Antibody Fv designs against a nickel-type superoxide dismutase maturation protease

The starting design was an antibody Fv set against a charged face of the nickel-type superoxide dismutase maturation protease from a Candidatus Saccharibacteria bacterium. All structures and binding effects here were computed, and experiments would be needed to confirm them.

Target sequence: MKKMLYIRRVVGKSMWPILDPEQVVLVMRKRRYREEDVVVILHDGKEKIKRIREEHRGRFDMRGDNPARSTDSRHFGLIEKSDIIGKVIWPRV

Starting Fv: VH: QVQLQQSGGGLVQPGGSMKIFCAASGFISRFLLMDWVRQSPEKGLEWVAEIANTNNKIETYYAESVKGRFTITRDDSKSRMSLQMNSLRAEDTGIYYCSGWLPKREYWGQGTTVTVSS VL: DIQLTQTPLSLPVSLGDQASISCRSSQSVQDDDGYEKLHWYLQKPGQSPKLLIYKASNRASGVPDRFSGSGSGTDFTLKISSVEAEDLGVYFCSQDKNGITFGGGTKLEIK

Modelled complex:
Amino acid sequence: MKKMLYIRRVVGKSMWPILDPEQVVLVMRKRRYREEDVVVILHDGKEKIKRIREEHRGRFDMRGDNPARSTDSRHFGLIEKSDIIGKVIWPRV
Amino acid sequence: QVQLQQSGGGLVQPGGSMKIFCAASGFISRFLLMDWVRQSPEKGLEWVAEIANTNNKIETYYAESVKGRFTITRDDSKSRMSLQMNSLRAEDTGIYYCSGWLPKREYWGQGTTVTVSS
Amino acid sequence: DIQLTQTPLSLPVSLGDQASISCRSSQSVQDDDGYEKLHWYLQKPGQSPKLLIYKASNRASGVPDRFSGSGSGTDFTLKISSVEAEDLGVYFCSQDKNGITFGGGTKLEIK
């Protein structure tokens, strides 16, 4: 039912300049996620792409690489592992 | 600079109630997670309670020794976190610290003393 | 509950000495993501605890590089390569892999 590998298109500028709007990325579901991984999360019924700034007590502080254009954990709080869809594995970020 | 300033505390009889406070210098909403930790000579450092913002939800957690008696709350509009302590016991005596977590950093208040004694 | 046992309870040193403090947990503090959920704090006399090392080996912001942490699973060490007067106080380990618990402390003091 759940795929391990996904193709996704970047929307918005929250990860600019590391990822450009409309850029295609390859996303893989992982058992483990590490600090500095770029991940796709499910938040408010929408997929968002963010960087794990830090793990804390089983939850993740999510940040866009472009703070001025990112709505992230500064606004919606920590994200649980179950809300991480997968890690961006290509391109290398 | 971010500072956490604590207030409240003092002497209370067993079975009594008390509320202690932790105020940020206008920045409490930046902390995604805040805790109360107490310290006594007999037990050392003990975690008491936590309040966290997780996926737009405020979640609270309590040590078993205080569950049902203590309530942690957070008011971002007042830049303040509080701990309501009811049915106090001698073993609740100690210095109570608040702390706030940010990536790679923790900020701690100065501590406030709660003494539960007849 | 994961219990943390620190040794020694008291560590007298001369300034400039190397110091080593041990923390042993009753169960592994490694979580499902491979993080070692073991942290070190310093409490100076009359002050609140201050985070030194998080997740076994990462220095918190502003912590001098004479502090280092190591270990995995159940056995962890904090080292101070050259003790300074400002390093005196009580060191605590803490874990947050399952619940939150603290070690009993190690007092670093001048001979």
């Amino acid at each position: 039912m759940k795929k391990m590998l996904y193709i996704r298109r970047v929307v918005g500028k929250s990860m600019w300049p590391i990822l450009d709007p409309e850029q295609v990325v390859l996303v893989m579901r992982k058992r483990r996620y590490r600090e500095e991984d770029v991940v796709v999360i499910l938040h408010d019924g929408k997929e968002k792409i963010k960087r794990i700034r830090e793990e804390h007590r089983g939850r993740f502080d999510m940040r866009g690489d472009n703070p001025a254009r990112s709505t992230d954990s500064r606004h919606f709080g920590l994200i649980e592992k179950s809300d991480i869809i997968g890690k961006v594995i290509w391109p290398r970020v | 600079q971010v500072q956490l300033q604590q207030s409240g505390g003092g002497l209370v009889q067993p079975g009594g109630s008390m509320k202690i406070f932790c105020a940020a210098s206008g920045f409490i909403s930046r902390f995604l997670l805040m805790d109360w930790v107490r310290q006594s000579p007999e037990k050392g450092l003990e975690w008491v309670a936590e309040i966290a913002n997780t996926n737009n939800k405020i979640e609270t957690y309590y040590a078993e020794s205080v569950k049902g008696r203590f309530t942690i709350t957070r008011d971002d509009s007042k830049s303040r976190m509080s701990l309501q302590m009811n049915s106090l016991r001698a073993e609740d005596t100690g210095i109570y610290y608040c702390s706030g977590w940010l990536p790679k950093r923790e900020y701690w208040g100065q501590g406030t003393t709660v003494t539960v004694s007849s | 509950d994961i219990q943390l046992t620190q040794t020694p309870l008291s560590l007298p040193v001369s300034l400039g000495d190397q110091a080593s403090i041990s923390c042993r947990s009753s169960q592994s503090v490694q979580d499902d993501d491979g993080y070692e959920k073991l942290h070190w704090y310093l409490q100076k006399p009359g002050q609140s605890p201050k985070l030194l090392i998080y997740k076994a080996s990462n220095r918190a912001s502003g912590v001098p590089d004479r502090f280092s942490g190591s270990g995995s699973g159940t056995d962890f060490t904090l080292k101070i390569s050259s003790v300074e007067a400002e390093d005196l106080g009580v060191y605590f380990c803490s874990q947050d892999k399952n619940g939150i618990t603290f070690g009993g402390g190690t007092k670093l003091e001048i001979k």

Numbering runs sequentially along each chain. Antibody residues are marked VH or VL, and all others belong to the target.

VH Asp35, VH Glu50 and VL Asp96 formed salt bridges with Arg57, while VL Lys37 and VL Lys55 paired with Glu55. CDR-H2 made backbone hydrogen bonds to Phe76 and Leu78, CDR-H3 lay over Arg53 and Glu54, and CDR-L1 reached the Arg32 to Glu35 loop and Lys81. Each design was compared with the parent, meaning the best design up to that point.

1. Phenylalanine in place of VH Lys104 was predicted to be tolerated, with no real gain. The ring rested against Arg53 and Glu54, and the backbone hydrogen bond to Glu54, which needs no particular side chain, survived. The parent was unchanged.

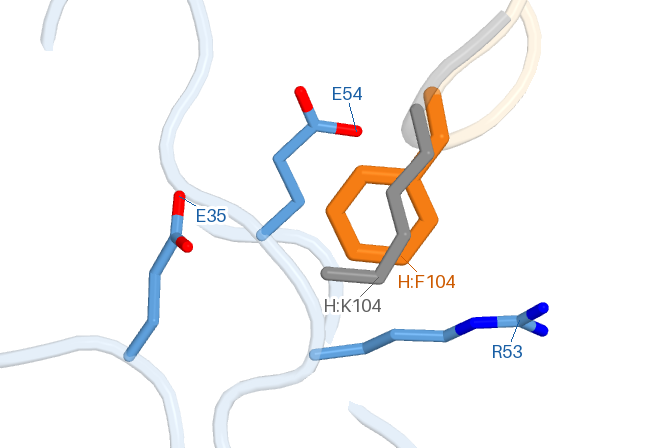
Phenylalanine (orange) in place of VH Lys104 (gray), with target Glu35, Arg53 and Glu54 in blue. Here and below, any dashes link polar atoms that lie close in one sampled model; the description keeps to bonds found in a majority of the models.

2. Tyrosine in place of VL Asp96 was predicted to be severely damaging and was dropped. The aspartate had formed a salt bridge with Arg57, and without it no reliable binding arrangement emerged. A bulky neutral ring probably could not stand in for a small carboxylate.

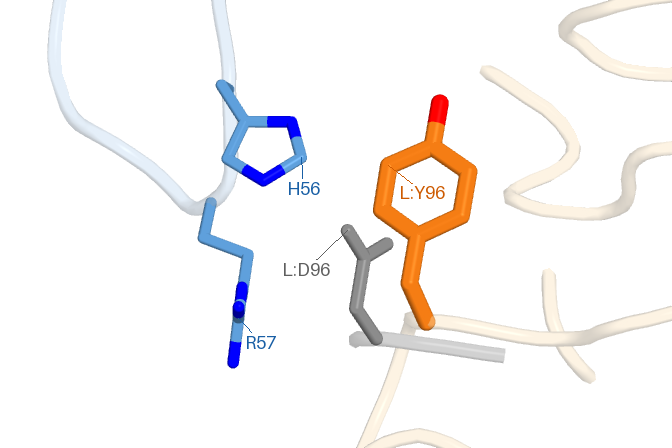
Tyrosine in place of VL Asp96, with target His56 and Arg57.

3. With glutamine in place of VH Ala52, the effect was predicted to be neutral, so alanine stayed. Alanine had only grazed Arg59, whereas glutamine hydrogen-bonded to it. However, VH Glu50 lost its salt bridge to that arginine, suggesting that one interaction had simply replaced another.

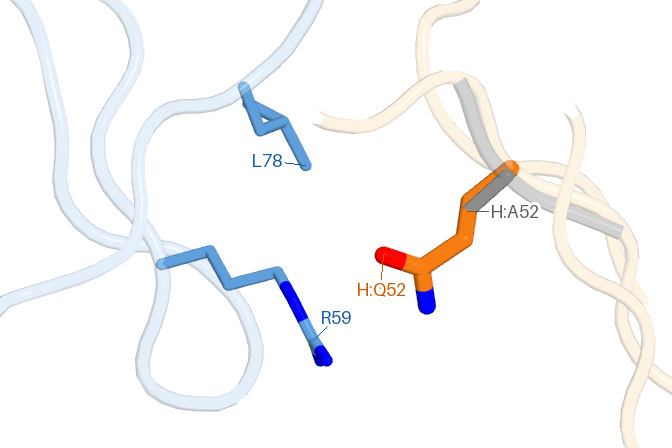
Glutamine in place of VH Ala52, with target Arg59 and Leu78.

4. Histidine in place of VH Lys104, together with asparagine in place of VL Asp33, was predicted to be advantageous and gave a new parent. Histidine kept the backbone bond to Glu54 and added a hydrogen bond to Glu35. Asparagine exchanged a salt bridge with Lys81 for a hydrogen bond and also engaged the Tyr33 backbone. These gains apparently outweighed contacts lost by VH Trp101, though neither substitution could be credited alone.

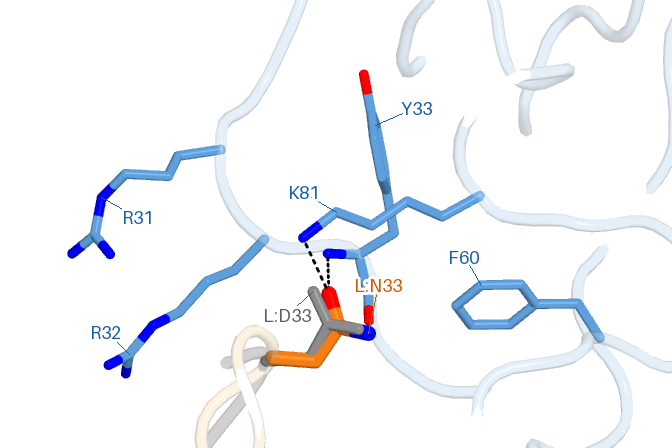
Asparagine in place of VL Asp33, with target Arg31, Arg32, Tyr33, Phe60 and Lys81.

5. Arginine in place of VL Lys37 was predicted to be severely damaging. Lysine had paired with Glu55, and the variant could not be placed on the target with any confidence. Since the charge was conserved, the larger guanidinium group may not have fitted. Lysine was retained.

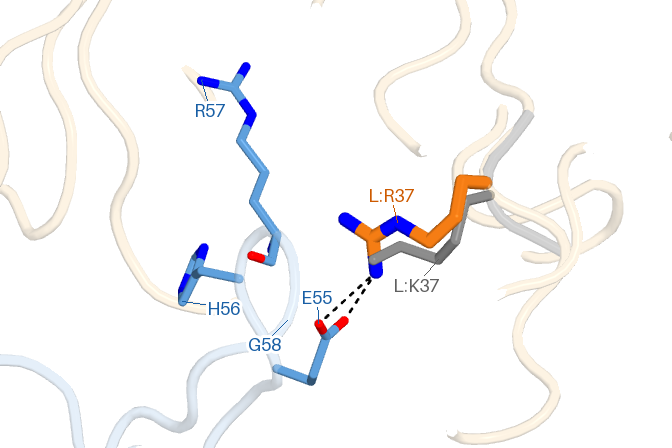
Arginine in place of VL Lys37, with target Glu55, His56, Arg57 and Gly58.

6. Lysine in place of VH His104, combined with glutamate in place of VL Asp32, was predicted to be damaging, and neither was kept. The reversion gave up the hydrogen bond to Glu35. The longer acid lost aspartate's salt bridge with Lys81 and made a backbone bond to Arg32 instead, while VL Asn33 lost its hydrogen bonds to Tyr33 and Lys81. Either substitution could have been responsible.

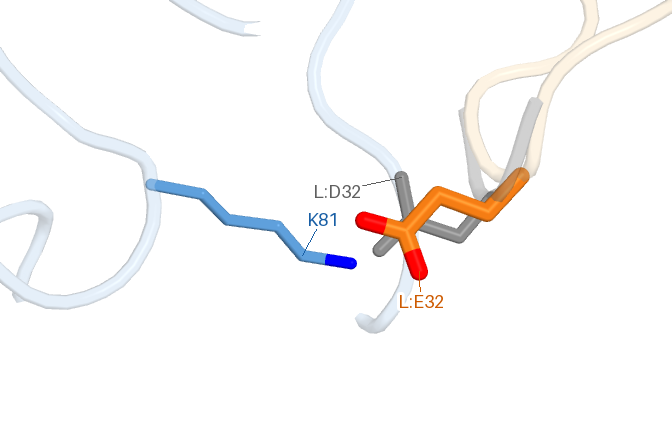
Glutamate in place of VL Asp32, with target Lys81.

7. Proline in place of VH Asn53 and aspartate in place of VL Asn33 were jointly predicted to be damaging. Proline preserved the contacts with Gly77 and Leu78, although neighbouring VH Asn56 no longer leaned on Phe76. Aspartate recovered the Lys81 salt bridge but lost the backbone bond to Arg34. The blame could not be divided, and the parent stood.

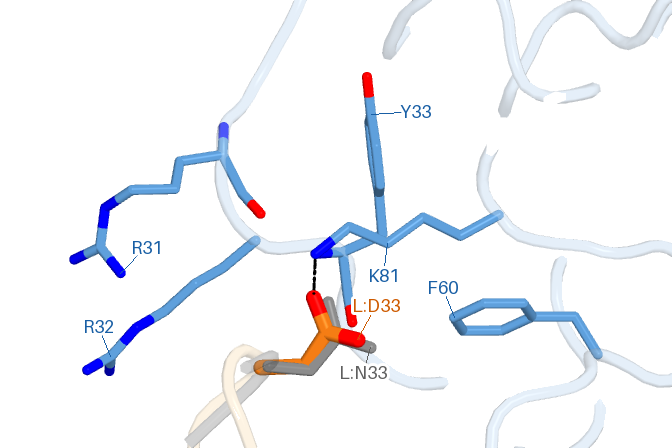
Aspartate in place of VL Asn33, with target Arg31, Arg32, Tyr33, Phe60 and Lys81.

8. Lysine in place of VH Thr54, with isoleucine in place of VL Lys37, was predicted to be severely damaging and was discarded. No credible complex was obtained. Threonine had touched Glu80, and the original lysine had paired with Glu55. Removing that salt bridge was a plausible cause, but a new positive charge near Arg59 could also have hurt.

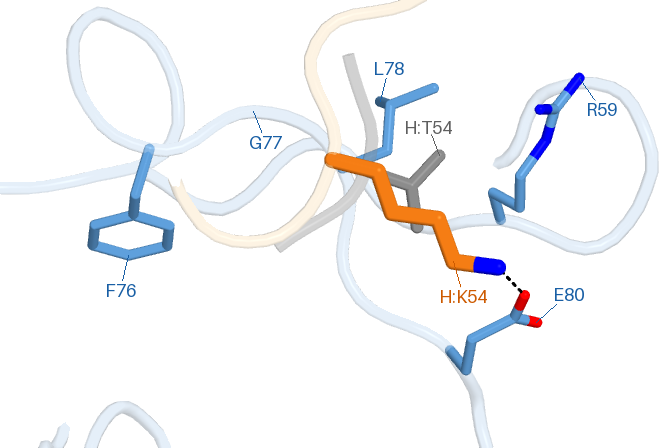
Lysine in place of VH Thr54, with target Arg59, Phe76, Gly77, Leu78 and Glu80.

9. Lysine in place of VH Asn55 was predicted to be tolerated, leaving the parent as it was. A hydrogen bond to His43 gave way to a salt bridge with Asp83. The backbone bonds to Phe76 and Leu78 persisted and probably mattered more than either side chain.

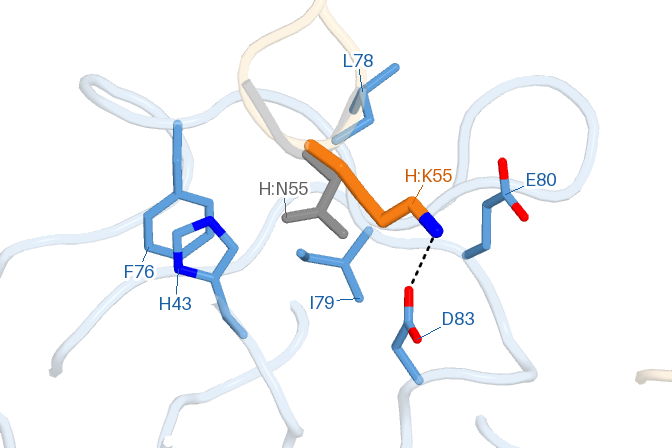
Lysine in place of VH Asn55, with target His43, Phe76, Leu78, Ile79, Glu80 and Asp83.

10. For tyrosine in place of VH Asn56, the prediction was damaging, so asparagine remained. The ring kept the contacts with Phe76 and reached His43 too, while VH Leu32 slipped away from Asp61. The contacts did not clearly explain the decline.

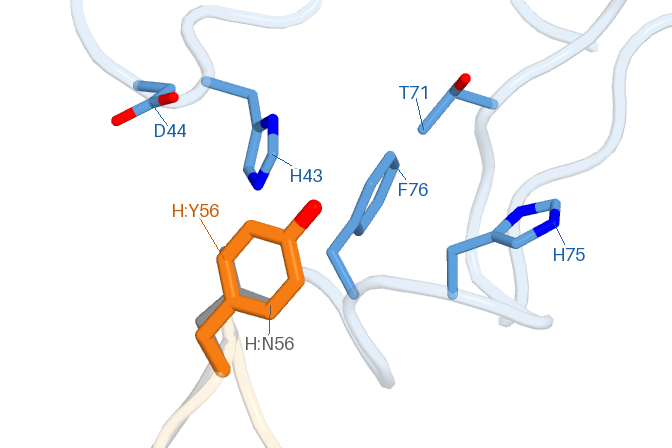
Tyrosine in place of VH Asn56, with target His43, Asp44, Thr71, His75 and Phe76.

11. Glutamine in place of both VH Glu50 and VH Asn56 was predicted to be severely damaging, and both were dropped. The model found no dependable way to seat this Fv. The glutamate had bridged Arg57 and Arg59, making its lost charge the likelier cause, though lengthening the residue beside Phe76 may have contributed.

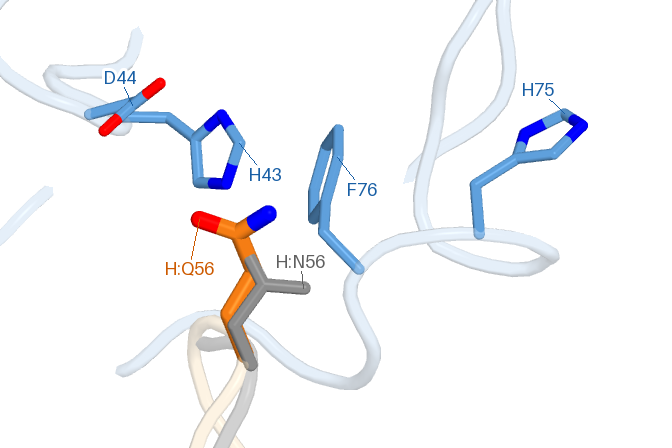
Glutamine in place of VH Asn56, with target His43, Asp44, His75 and Phe76.

12. Isoleucine in place of VH Thr54 was predicted to be advantageous and was carried forward. In the parent, threonine had touched only Glu80, but isoleucine lay against Arg59 as well, plausibly covering the aliphatic stems of these charged residues. Elsewhere, VH Trp101 gained a hydrogen bond to Glu54, and VH Glu59 was no longer close to the like charge of Glu80.

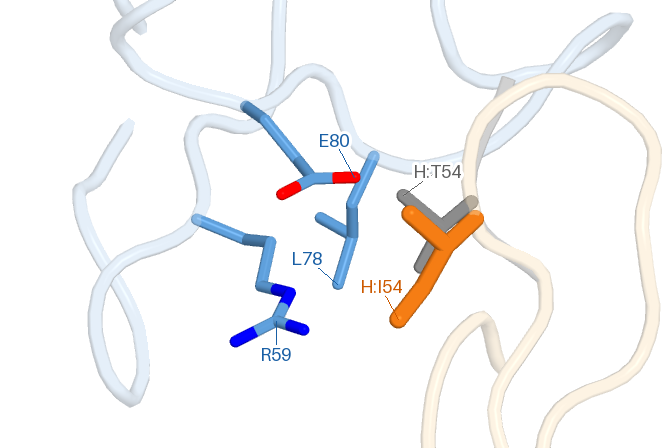
Isoleucine in place of VH Thr54, with target Arg59, Leu78 and Glu80.

13. Asparagine in place of VH Pro103 was predicted to be advantageous and joined the parent. Proline had merely rested against Arg53, whereas asparagine hydrogen-bonded to it. A polar amide probably suited this charged patch better, and removing the proline ring may have let the loop adjust.

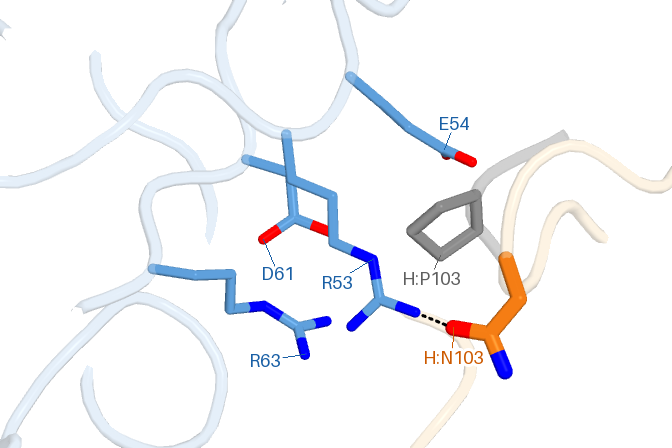
Asparagine in place of VH Pro103, with target Arg53, Glu54, Asp61 and Arg63.

14. Asparagine in place of VH Leu33 was predicted to be advantageous, and this design became the parent. Leucine's contacts with Arg57 and Leu78 were exchanged for a hydrogen bond to His56. Neighbouring VH Leu32 settled against Glu54 and His56, so the smaller residue may have helped CDR-H1 fit more closely.

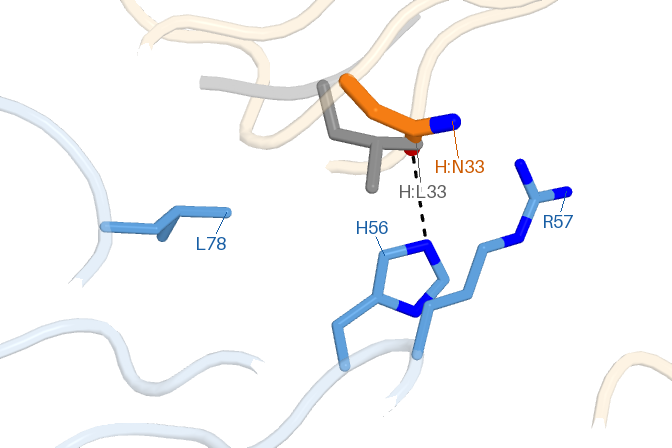
Asparagine in place of VH Leu33, with target His56, Arg57 and Leu78.

15. Methionine in place of VH Ile54 was predicted to be damaging and was not adopted. It touched Arg59 and Glu80 just as isoleucine had, but the framework residue VH Tyr61 lost its hydrogen bond to Arg59. The compact, branched isoleucine may have held that arginine in place better than a long, flexible chain.

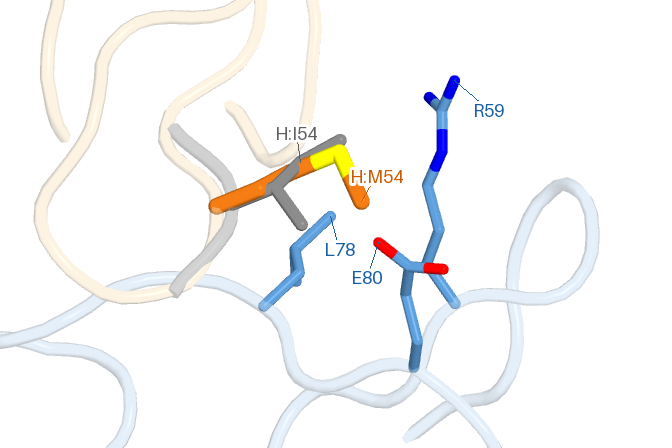
Methionine in place of VH Ile54, with target Arg59, Leu78 and Glu80.

16. On this later parent, lysine in place of VH Asn55 was predicted to be tolerated but brought no benefit, and asparagine stayed. Lysine kept the backbone bonds to Phe76 and Leu78 and added salt bridges with Glu80 and Asp83. Solvent exposure, which weakens ion pairs, might explain why they counted for so little.

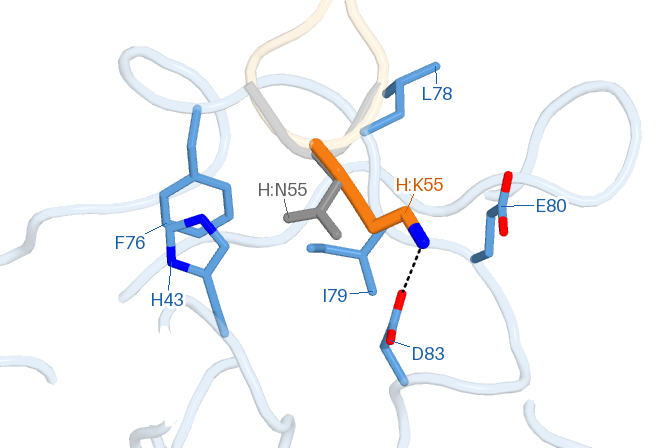
Lysine in place of VH Asn55, with target His43, Phe76, Leu78, Ile79, Glu80 and Asp83.

17. Tyrosine in place of VH Asn56, made on the same parent, was predicted to be damaging and was set aside. It again added His43 to the existing Phe76 contacts, while VH Leu32 lost touch with His56. Since VH Leu32 lost a contact in both tyrosine designs, the ring may have shifted how VH sat.

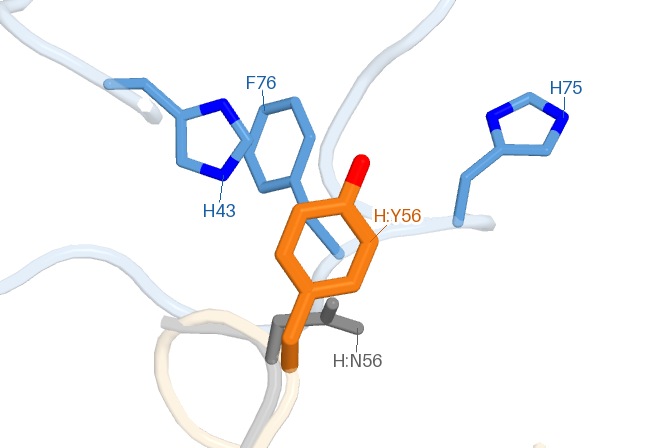
Tyrosine in place of VH Asn56, with target His43, His75 and Phe76.

The best overall was design 14, which carried VH Asn33, VH Ile54, VH Asn103, VH His104 and VL Asn33. It was predicted to be far better than the start, with a confidently modelled interface. In this model, VH Asn103 made a backbone bond to Glu54 rather than its earlier bond to Arg53.

Final Fv: VH: QVQLQQSGGGLVQPGGSMKIFCAASGFISRFLNMDWVRQSPEKGLEWVAEIANINNKIETYYAESVKGRFTITRDDSKSRMSLQMNSLRAEDTGIYYCSGWLNHREYWGQGTTVTVSS VL: DIQLTQTPLSLPVSLGDQASISCRSSQSVQDDNGYEKLHWYLQKPGQSPKLLIYKASNRASGVPDRFSGSGSGTDFTLKISSVEAEDLGVYFCSQDKNGITFGGGTKLEIK

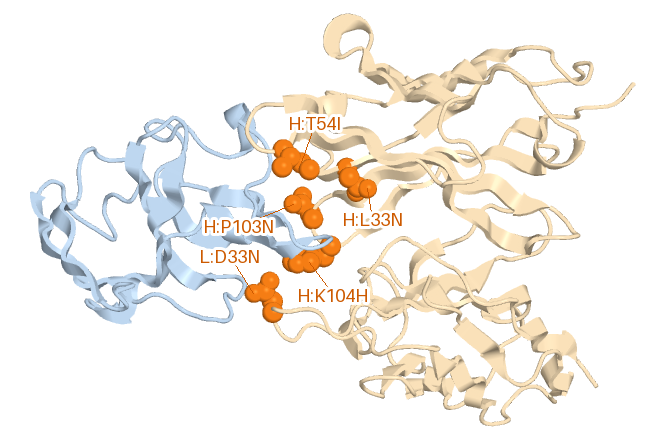
The whole final complex, with the target pale blue, the Fv pale orange and the side chains that differ from the start as orange spheres.

For this target, the predictions favored a core of matched charges: VH Asp35, VH Glu50 and VL Asp96 around Arg57, and VL Lys37 and VL Lys55 against Glu55. CDR-H2 held Phe76 and Leu78 largely through its backbone, accepting asparagine or lysine at VH 55 and preferring asparagine to tyrosine at VH 56.

Around that core, they favored asparagine at VH 33 facing His56, asparagine at VH 103 near Arg53 and Glu54, and a branched hydrophobe at VH 54 against Arg59 and Glu80. VH His104 and VL Asn33 were favored as a pair, hydrogen-bonding to the Tyr33 to Glu35 stretch and Lys81.

The main thing to avoid was disturbing the partners of Arg57 and Glu55, where even arginine for lysine was predicted to be severely damaging. Longer or bulkier side chains at VH 54 and VH 56 were also disfavored, and extra salt bridges from VH 55 brought no predicted gain.